Nanobody design against a bacterial J domain

The binding surface is a patch of helices and short loops on a J domain-containing protein from Erythrobacteraceae, where leucine and methionine side chains lie beside positively charged arginines. The binder, a 126-residue nanobody, covers it with its three CDR loops.

Target sequence: MGRWPWEPAMSTREQALFRARRLLGVEARASRAEIIAAHRRLVAMVHPDKGGTNSQVHEANSARDLLLAELPAGVE

Starting nanobody: QVQLVESGGGLVQAGGSLRLSCAASGRTESIQLLGWFRQAQGKEREFVATILLLLGVKYYTNSVKGRFTISRDDATNTVYLQMNSLKPEDTAIYYCAAPIRLRPGSPYDPELYDYWGQGTQVTVSS

Here is the predicted structure of the unmutated complex.
């Protein structure tokens, strides 16, 4: 019996959350306010007026929405 | 916390190429942006290129556009600067840097970067 086979792989949802947190630069315990502020800072850099694209803005918005939906009720 | 280590510098003739690497280690999961700055003797540190890591948005100073390419290897925490058509005025110490968080002016202003590597010398001879 080897000890490696039961180390769990990250689920698709866990991978999406990890990517969204890294994209916005927030920790797993980030509050709603921190997520919103991090998103605003990122969009300010990637807005088409600053050299980004609408697709990149949409990706940033999707990361924000995912992280806000993951928050427990009442977390601020 | 985050350590940045540059490599790949050296002596090259004008028109030549070099590839710089920046390896990030430590608590890197919140790093959104990695960039390259350079400092020529007697001058202030100036912006060269930076990349938003996951979105892949790239920023370059005008004098290097079309000659330098910043990129990231998704399999490692390494960012590259491919420098082609090198000129003597590209001679400098090149630094890799990252901010703790984004702030207005983040890609361009060295004062907004918090983590810095030791630097790697690039010398372009004619």
């Amino acid at each position: 019996m080897g000890r490696w086979p039961w180390e769990p792989a990250m689920s698709t949802r866990e991978q999406a959350l990890f990517r969204a947190r890294r994209l916005l630069g927030v920790e797993a315990r980030a509050s709603r306010a921190e997520i919103i502020a991090a998103h605003r800072r990122l969009v300010a850099m990637v807005h088409p007026d600053k050299g980004g694209t609408n697709s990149q803005v949409h990706e940033a918005n999707s990361a924000r929405d995912l992280l806000l939906a993951e928050l427990p009720a009442g977390v601020e | 916390q985050v350590q940045l280590v540059e490599s790949g510098g050296g002596l090259v003739q004008a028109g030549g190429s070099l590839r710089l690497s920046c390896a990030a280690s430590g608590r890197t999961e919140s790093i959104q942006l990695l960039g390259w700055f350079r400092q020529a003797q007697g001058k202030e540190r100036e912006f060269v290129a930076t990349i938003l890591l996951l979105l892949g948005v790239k920023y370059y100073t005008n004098s290097v556009k079309g000659r330098f390419t910043i990129s990231r290897d998704d399999a490692t925490n390494t960012v590259y600067l491919q420098m082609n058509s090198l000129k003597p005025e590209d001679t400098a110490i090149y630094y890799c840097a990252a901010p703790i968080r984004l702030r207005p002016g983040s890609p361009y202003d060295p004062e907004l970067y918090d983590y810095w590597g030791q630097g790697t010398q690039v010398t372009v001879s004619s």

Every structure and outcome here comes from a computer prediction, and none from an experiment. Numbering runs sequentially along each chain, without an antibody numbering scheme. Replacements are always in the binder, and each mutant is compared with the parent sequence, the best design up to that point.

1. Replace S with G at position 30, L with F at 53 and S with K at 106. S30 grazes target G25, S106 grazes target M45, and L53 has no lasting contact. Is this mutant predicted to bind worse than the parent sequence? Result: Yes, far worse. The model cannot place it reliably, and the faint original contacts do not explain why.

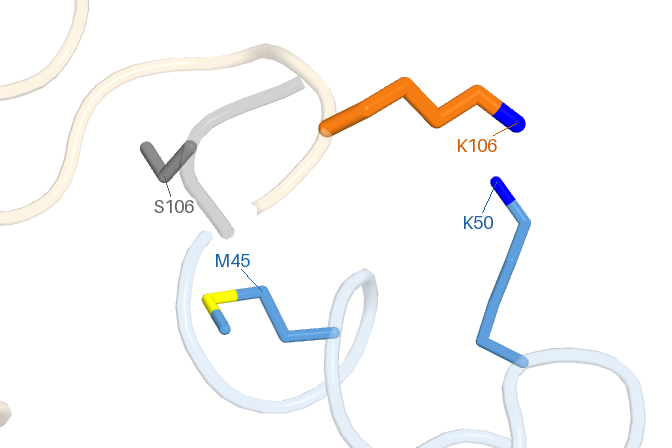
S to K at 106, overlaid on the parent's pose near target M45 and K50, with old side chains gray, new ones orange and target residues blue. Dashes in these pictures mark polar contacts in a single prediction; the text follows the consensus of the predictions, so the two can differ.

2. Change E to S at position 29, R to K at 103 and P to D at 104. Only E29 reaches the target, brushing R22. Is this expected to strengthen binding? Result: Yes, the prediction improves, and all three are kept. D104 forms a salt bridge with target R41, K103 brushes that arginine, and binder L55 gains contact with target Q56. The charge pairing is a plausible cause, though it is not tested alone.

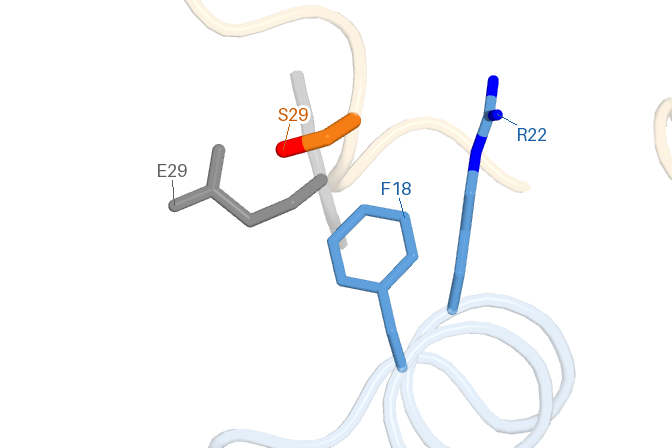
E to S at 29, with target F18 and R22.

3. Change L to I at position 52, Y to I at 59 and D to I at 104. L52 rests against target L42 and M45, Y59 hydrogen-bonds to the M45 backbone and touches M45 and K50, and D104 pairs with R41. Is this mutant expected to bind better or worse? Result: Worse; predicted binding drops. I52 loses L42, I59 makes only glancing contact, and I104 touches R41 without a salt bridge. Any of these losses could contribute.

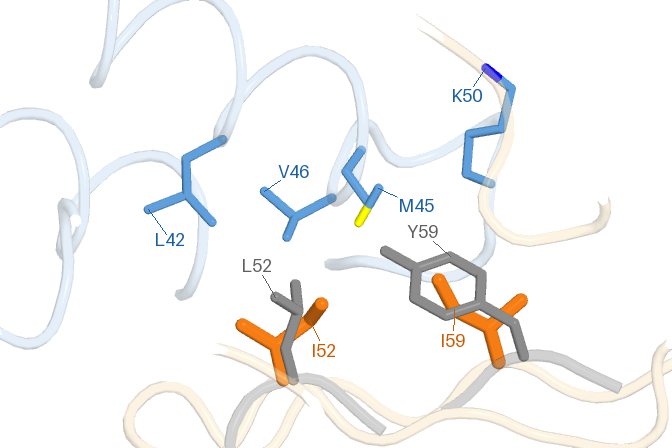
L to I at 52 and Y to I at 59, with target L42, M45, V46 and K50.

4. Consider L to Q at position 54, Y to I at 59 and L to Y at 102. L54 lies against target R22 and L23, Y59 bonds to the M45 backbone, and L102 nestles among R41, L42 and M45. Does predicted binding go down? Result: Yes, sharply, and no dependable pose emerges. Disturbing several hydrophobic contacts at once may be too much.

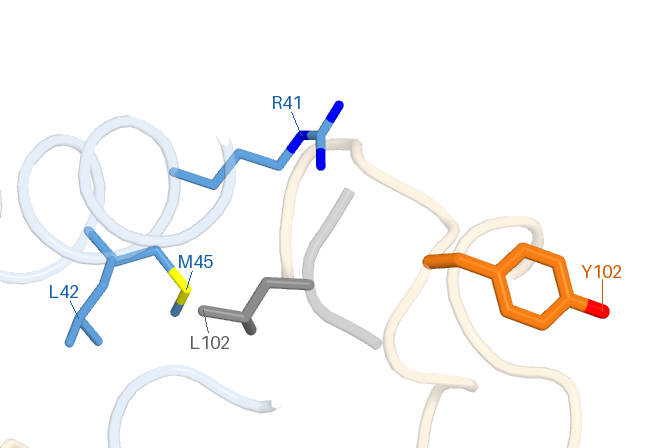
L to Y at 102, overlaid on the parent's pose near target R41, L42 and M45.

5. Change only V to N at position 57, in CDR2, where valine touches target V46 and Q56. Is any binding penalty expected? Result: None; the prediction improves, and N57 is kept. Its amide hydrogen-bonds to Q56, which valine's side chain cannot do. That bond apparently outweighs the loss of binder L55's contacts with target L42 and E59.

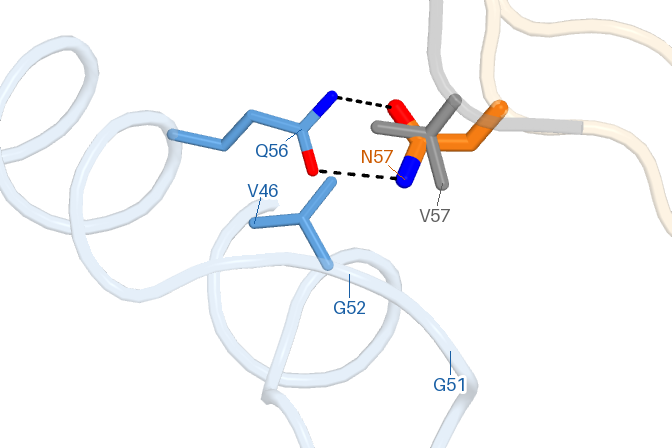
V to N at 57, with target V46, G51, G52 and Q56.

6. Change L to I at position 54, L to N at 55 and Y to L at 59. L54 meets target R22 and L23, L55 meets L23 and Q56, and Y59 bonds to the M45 backbone. What does this do to predicted binding? Result: It weakens greatly, leaving the pose uncertain. Asparagine probably covers L23 poorly, and leucine lacks tyrosine's hydrogen-bonding hydroxyl.

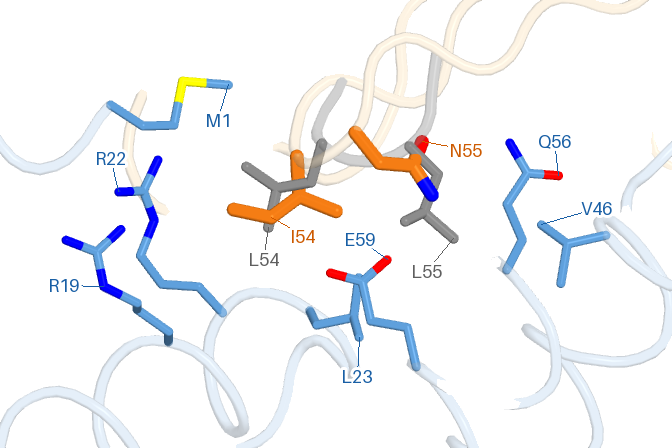
L to I at 54 and L to N at 55, with target residues including R22, L23 and Q56.

7. Consider Q to E at position 32, L to M at 33 and D to F at 104. Q32 hydrogen-bonds to the backbone of target L23 and L24, L33 touches M45, and D104 pairs with R40 and R41. Is the mutant modelled as a worse binder? Result: Yes, much worse, with no trustworthy pose. Phenylalanine cannot form salt bridges, and glutamate may put an unpaired charge beside backbone carbonyls.

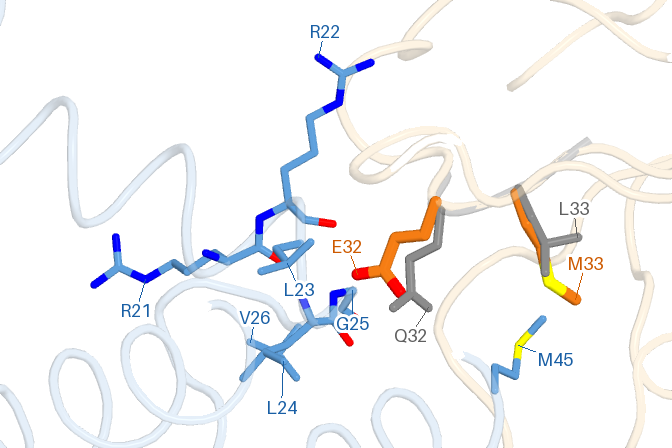
Q to E at 32 and L to M at 33, overlaid on the parent's pose near target L23, L24, G25 and M45.

8. Change Q to M at position 32, L to V at 54 and P to A at 99. Q32 bonds to the target backbone and lies against L24 and G25, L54 touches R22 and L23, and P99 has no regular partner. Is binding predicted to strengthen? Result: Yes, predicted binding improves, and all three carry forward. M32 covers L24 and G25 without the hydrogen bonds, V54 retains L23, and binder L52 loses contact with target M45. Nonpolar packing may suffice at 32, but the contacts do not explain the gain.

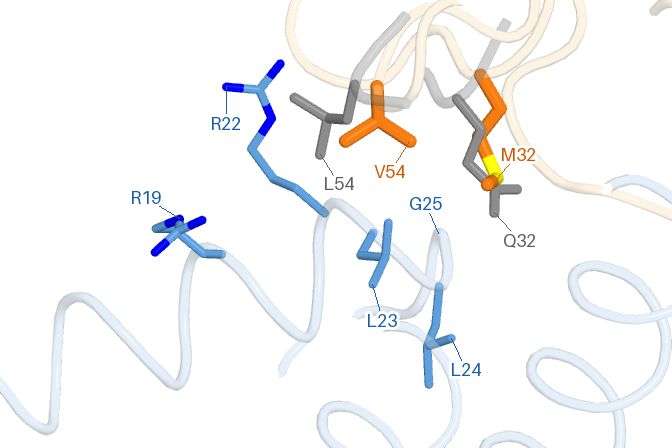
Q to M at 32 and L to V at 54, with target R19, R22, L23, L24 and G25.

9. Change S to W at position 29, V to E at 54 and Y to M at 59. S29 skims target R22, V54 touches L23, and Y59 bonds to the M45 backbone. Is the mutant predicted to bind better or worse? Result: Far worse in the prediction, and the pose shifts. W29 reaches target F18 and E54 pairs with R22, but the bond to M45 disappears, as does binder D104's bridge to target R40. The new contacts seem to be poor compensation.

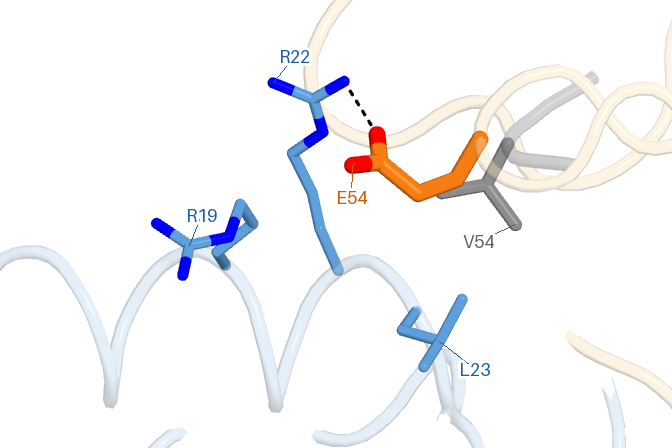
V to E at 54, with target R19, R22 and L23.

10. Consider L to V at position 53, I to L at 100 and L to N at 112. None of these residues touches the target consistently. Does predicted binding go down? Result: No, it goes up, and this becomes the parent sequence. V53 grazes target R22 and L100 grazes G25, while N112 stays clear. Binder I31 gains a backbone hydrogen bond to target R22, which V54 now touches too, suggesting an indirect effect on how the loops settle.

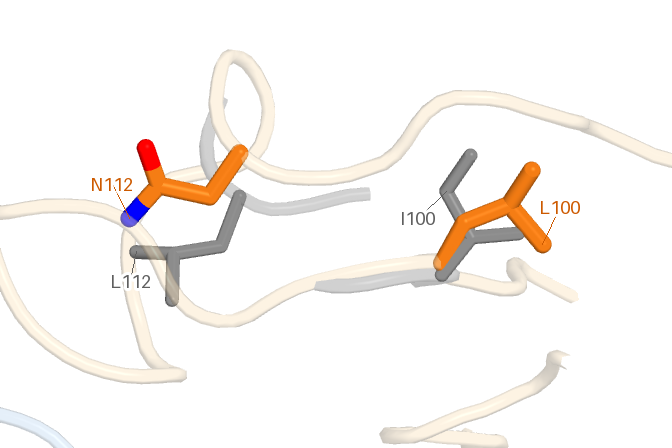
I to L at 100 and L to N at 112, with no target residue near enough to draw.

11. Change V to E at position 53, Y to M at 59 and L to Q at 102. V53 brushes target R22, Y59 bonds to the M45 backbone, and L102 contacts R41, L42 and M45. Is a binding penalty predicted? Result: Yes, a large one. E53 pairs with R22, and Q102 hydrogen-bonds to target L24, G25, A38 and R41. However, position 102 leaves L42 and M45, and 59 loses its hydrogen bond. Added polar contacts apparently cannot replace the hold on this hydrophobic patch.

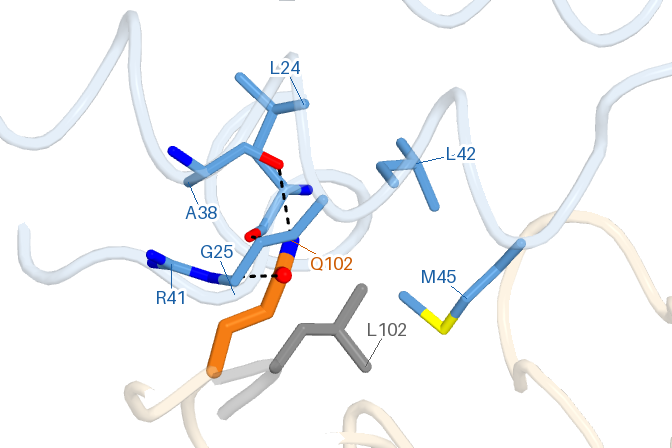
L to Q at 102, with target L24, G25, A38, R41, L42 and M45.

12. Change I to D at position 31, V to E at 54 and L to Y at 102. I31 bonds through its backbone to target R22, V54 touches R22 and L23, and L102 sits against R41, L42 and M45. What happens to computed binding? Result: It falls steeply, and the model finds no convincing placement. Nearby arginines evidently do not guarantee that acids help, and tyrosine may crowd the leucine site.

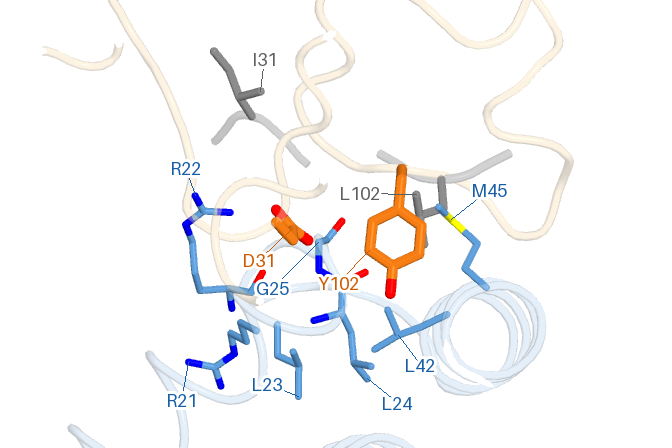
L to Y at 102 and I to D at 31, overlaid on the parent's pose near target R22, L42 and M45.

13. Consider T to S at position 28, L to G at 55 and Y to S at 59. T28 skims target R22, L55 touches L23 and Q56, and Y59 holds M45. Is predicted binding worse than the parent's? Result: Yes, far worse. Both serines lack stable contacts, G55 only grazes Q56, and binder I31 loses its bond to target R22. The smaller residues probably leave L23 and M45 less covered.

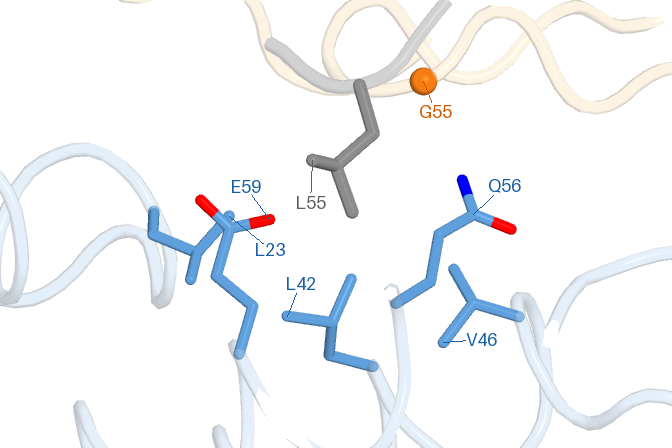
L to G at 55, with target L23, L42, V46, Q56 and E59.

14. Change only L to F at position 52, which faces target L42 and M45. Is this expected to strengthen binding? Result: No, it is predicted to weaken it. F52 touches the same residues, so the contacts offer no explanation; a rigid ring may simply fit less well than leucine.

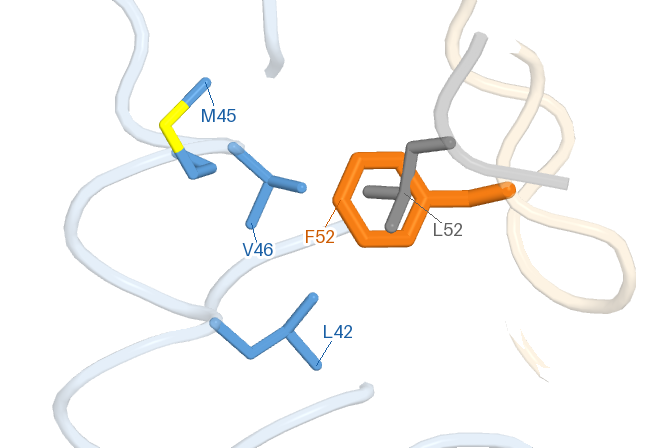
L to F at 52, with target L42, M45 and V46.

15. Change V to Y at position 54, K to Y at 103 and D to W at 104. V54 meets target R22 and L23, K103 brushes R41, and D104 pairs with R40 and R41. Is this mutant expected to bind better or worse than the parent? Result: Worse; predicted binding drops. The tyrosines keep the old contacts, but W104 merely skims the arginines, and binder L33 loses target M45. The missing salt bridges are a likely factor.

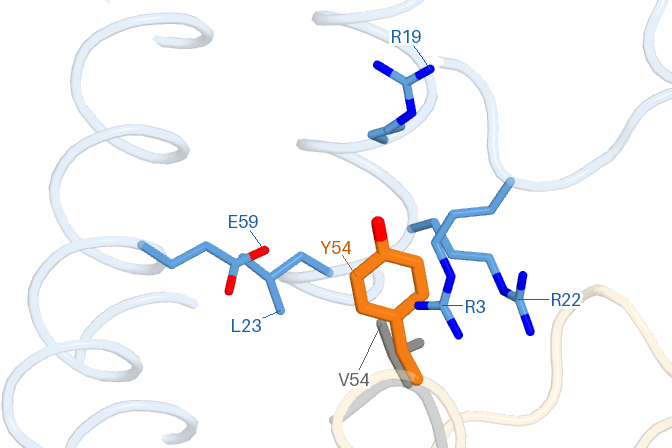
V to Y at 54, with target R3, R19, R22, L23 and E59.

16. Change only S to L at position 29, whose backbone now hydrogen-bonds to target R22. Does predicted binding go down? Result: No, it holds about steady, and the parent keeps S29. L29 makes the same bond, as expected for a contact that does not use the side chain.

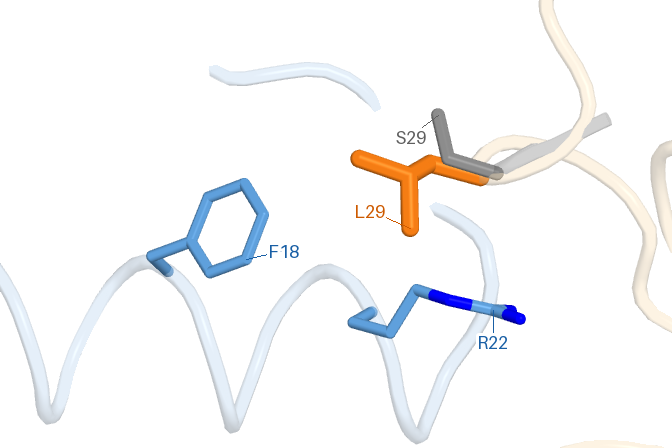
S to L at 29, with target F18 and R22.

17. Consider L to F at position 52, Y to F at 59 and P to D at 107. All three touch target M45; L52 also meets L42, and Y59 bonds to the M45 backbone. Is any penalty expected? Result: Yes, predicted binding is weaker. F52 additionally reaches target L23 and V46, and D107 trades M45 for a salt bridge with K50, but F59 lacks the hydrogen bond. F52 is unfavorable alone, so the tyrosine hydroxyl's importance remains uncertain.

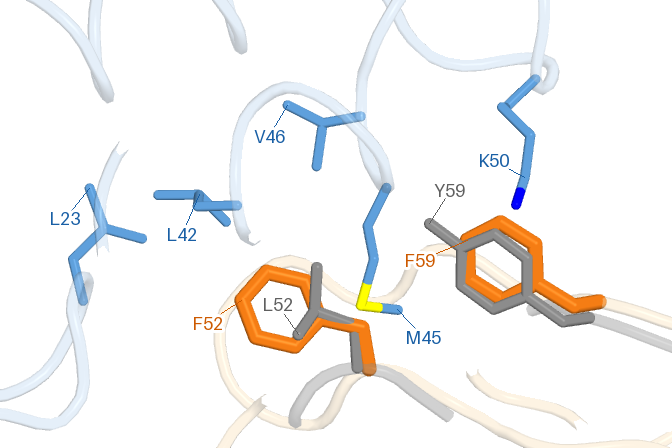
L to F at 52 and Y to F at 59, with target L23, L42, M45, V46 and K50.

18. Change S to Q at position 30, M to S at 32 and N to H at 57. S30 grazes target R22, M32 covers L24 and G25, and N57 bonds to Q56. What does this do to predicted binding? Result: It weakens severely, with no reliable pose. Serine may be too short to cover L24, and histidine may not reproduce asparagine's bonding geometry.

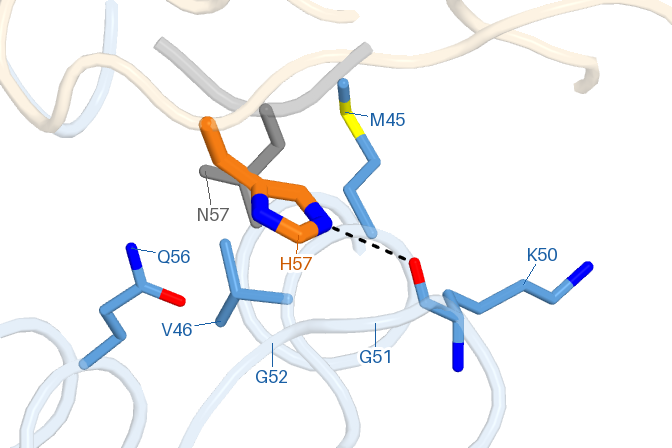
N to H at 57, with target M45, V46, K50, G51, G52 and Q56.

19. Change L to R at position 55, Y to K at 59 and L to W at 102. L55 touches target L23 and Q56, Y59 holds M45, and L102 meets R41, L42 and M45. Is the mutant predicted to bind worse? Result: Yes, far worse, and its placement is unresolved. Extra positive charge probably suits this arginine-rich surface poorly, and tryptophan may be too bulky.

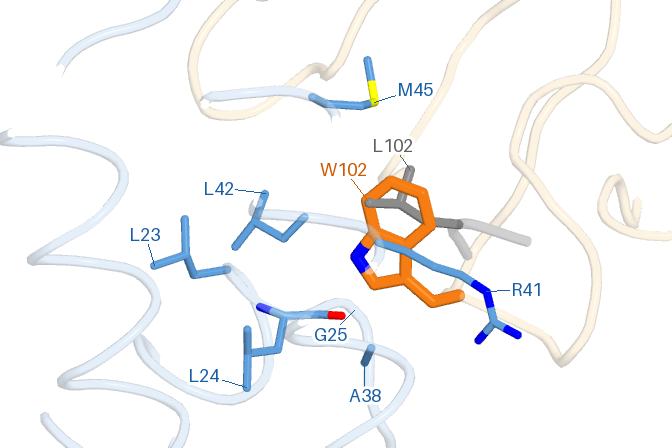
L to W at 102, overlaid on the parent's pose near target R41, L42 and M45.

The best design is mutant 10, which also carries the replacements from mutants 2, 5 and 8. Its interface is modelled with confidence, and it is predicted to bind far better than the starting nanobody.

Final sequence: QVQLVESGGGLVQAGGSLRLSCAASGRTSSIMLLGWFRQAQGKEREFVATILVVLGNKYYTNSVKGRFTISRDDATNTVYLQMNSLKPEDTAIYYCAAALRLKDGSPYDPENYDYWGQGTQVTVSS

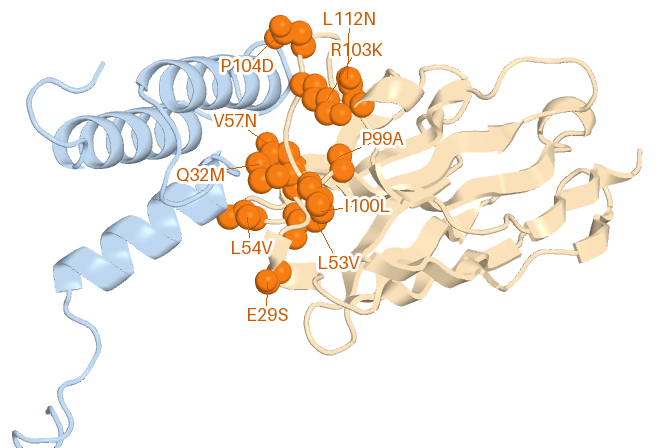
The final complex, with the target pale blue, the binder pale orange and side chains that differ from the start as orange spheres.

The predictions favor a binder that covers the target's hydrophobic residues with moderately sized nonpolar side chains. Binder L52 and L102 cover target L42 and M45, with L33 and P107 also against M45. Binder V54 and L55 cover target L23, while M32 lies over L24 and G25.

Around this core, the predictions favor specific polar partners: binder N57 for target Q56, D104 for R40 and R41, and Y59 for the M45 backbone. Target R22 bonds to the binder's backbone at 29 and 31, and position 29 accepts serine or leucine.

The changes to avoid are aromatic rings at 52 or 102, charged or polar residues at 54, 55 or 102, and loss of Y59 or D104. Every mutant that replaces Y59 fares worse, though each has other replacements too. Only the gain from N57, the cost of F52 and the neutrality of L29 rest on single replacements; the other preferences are inferred from combinations.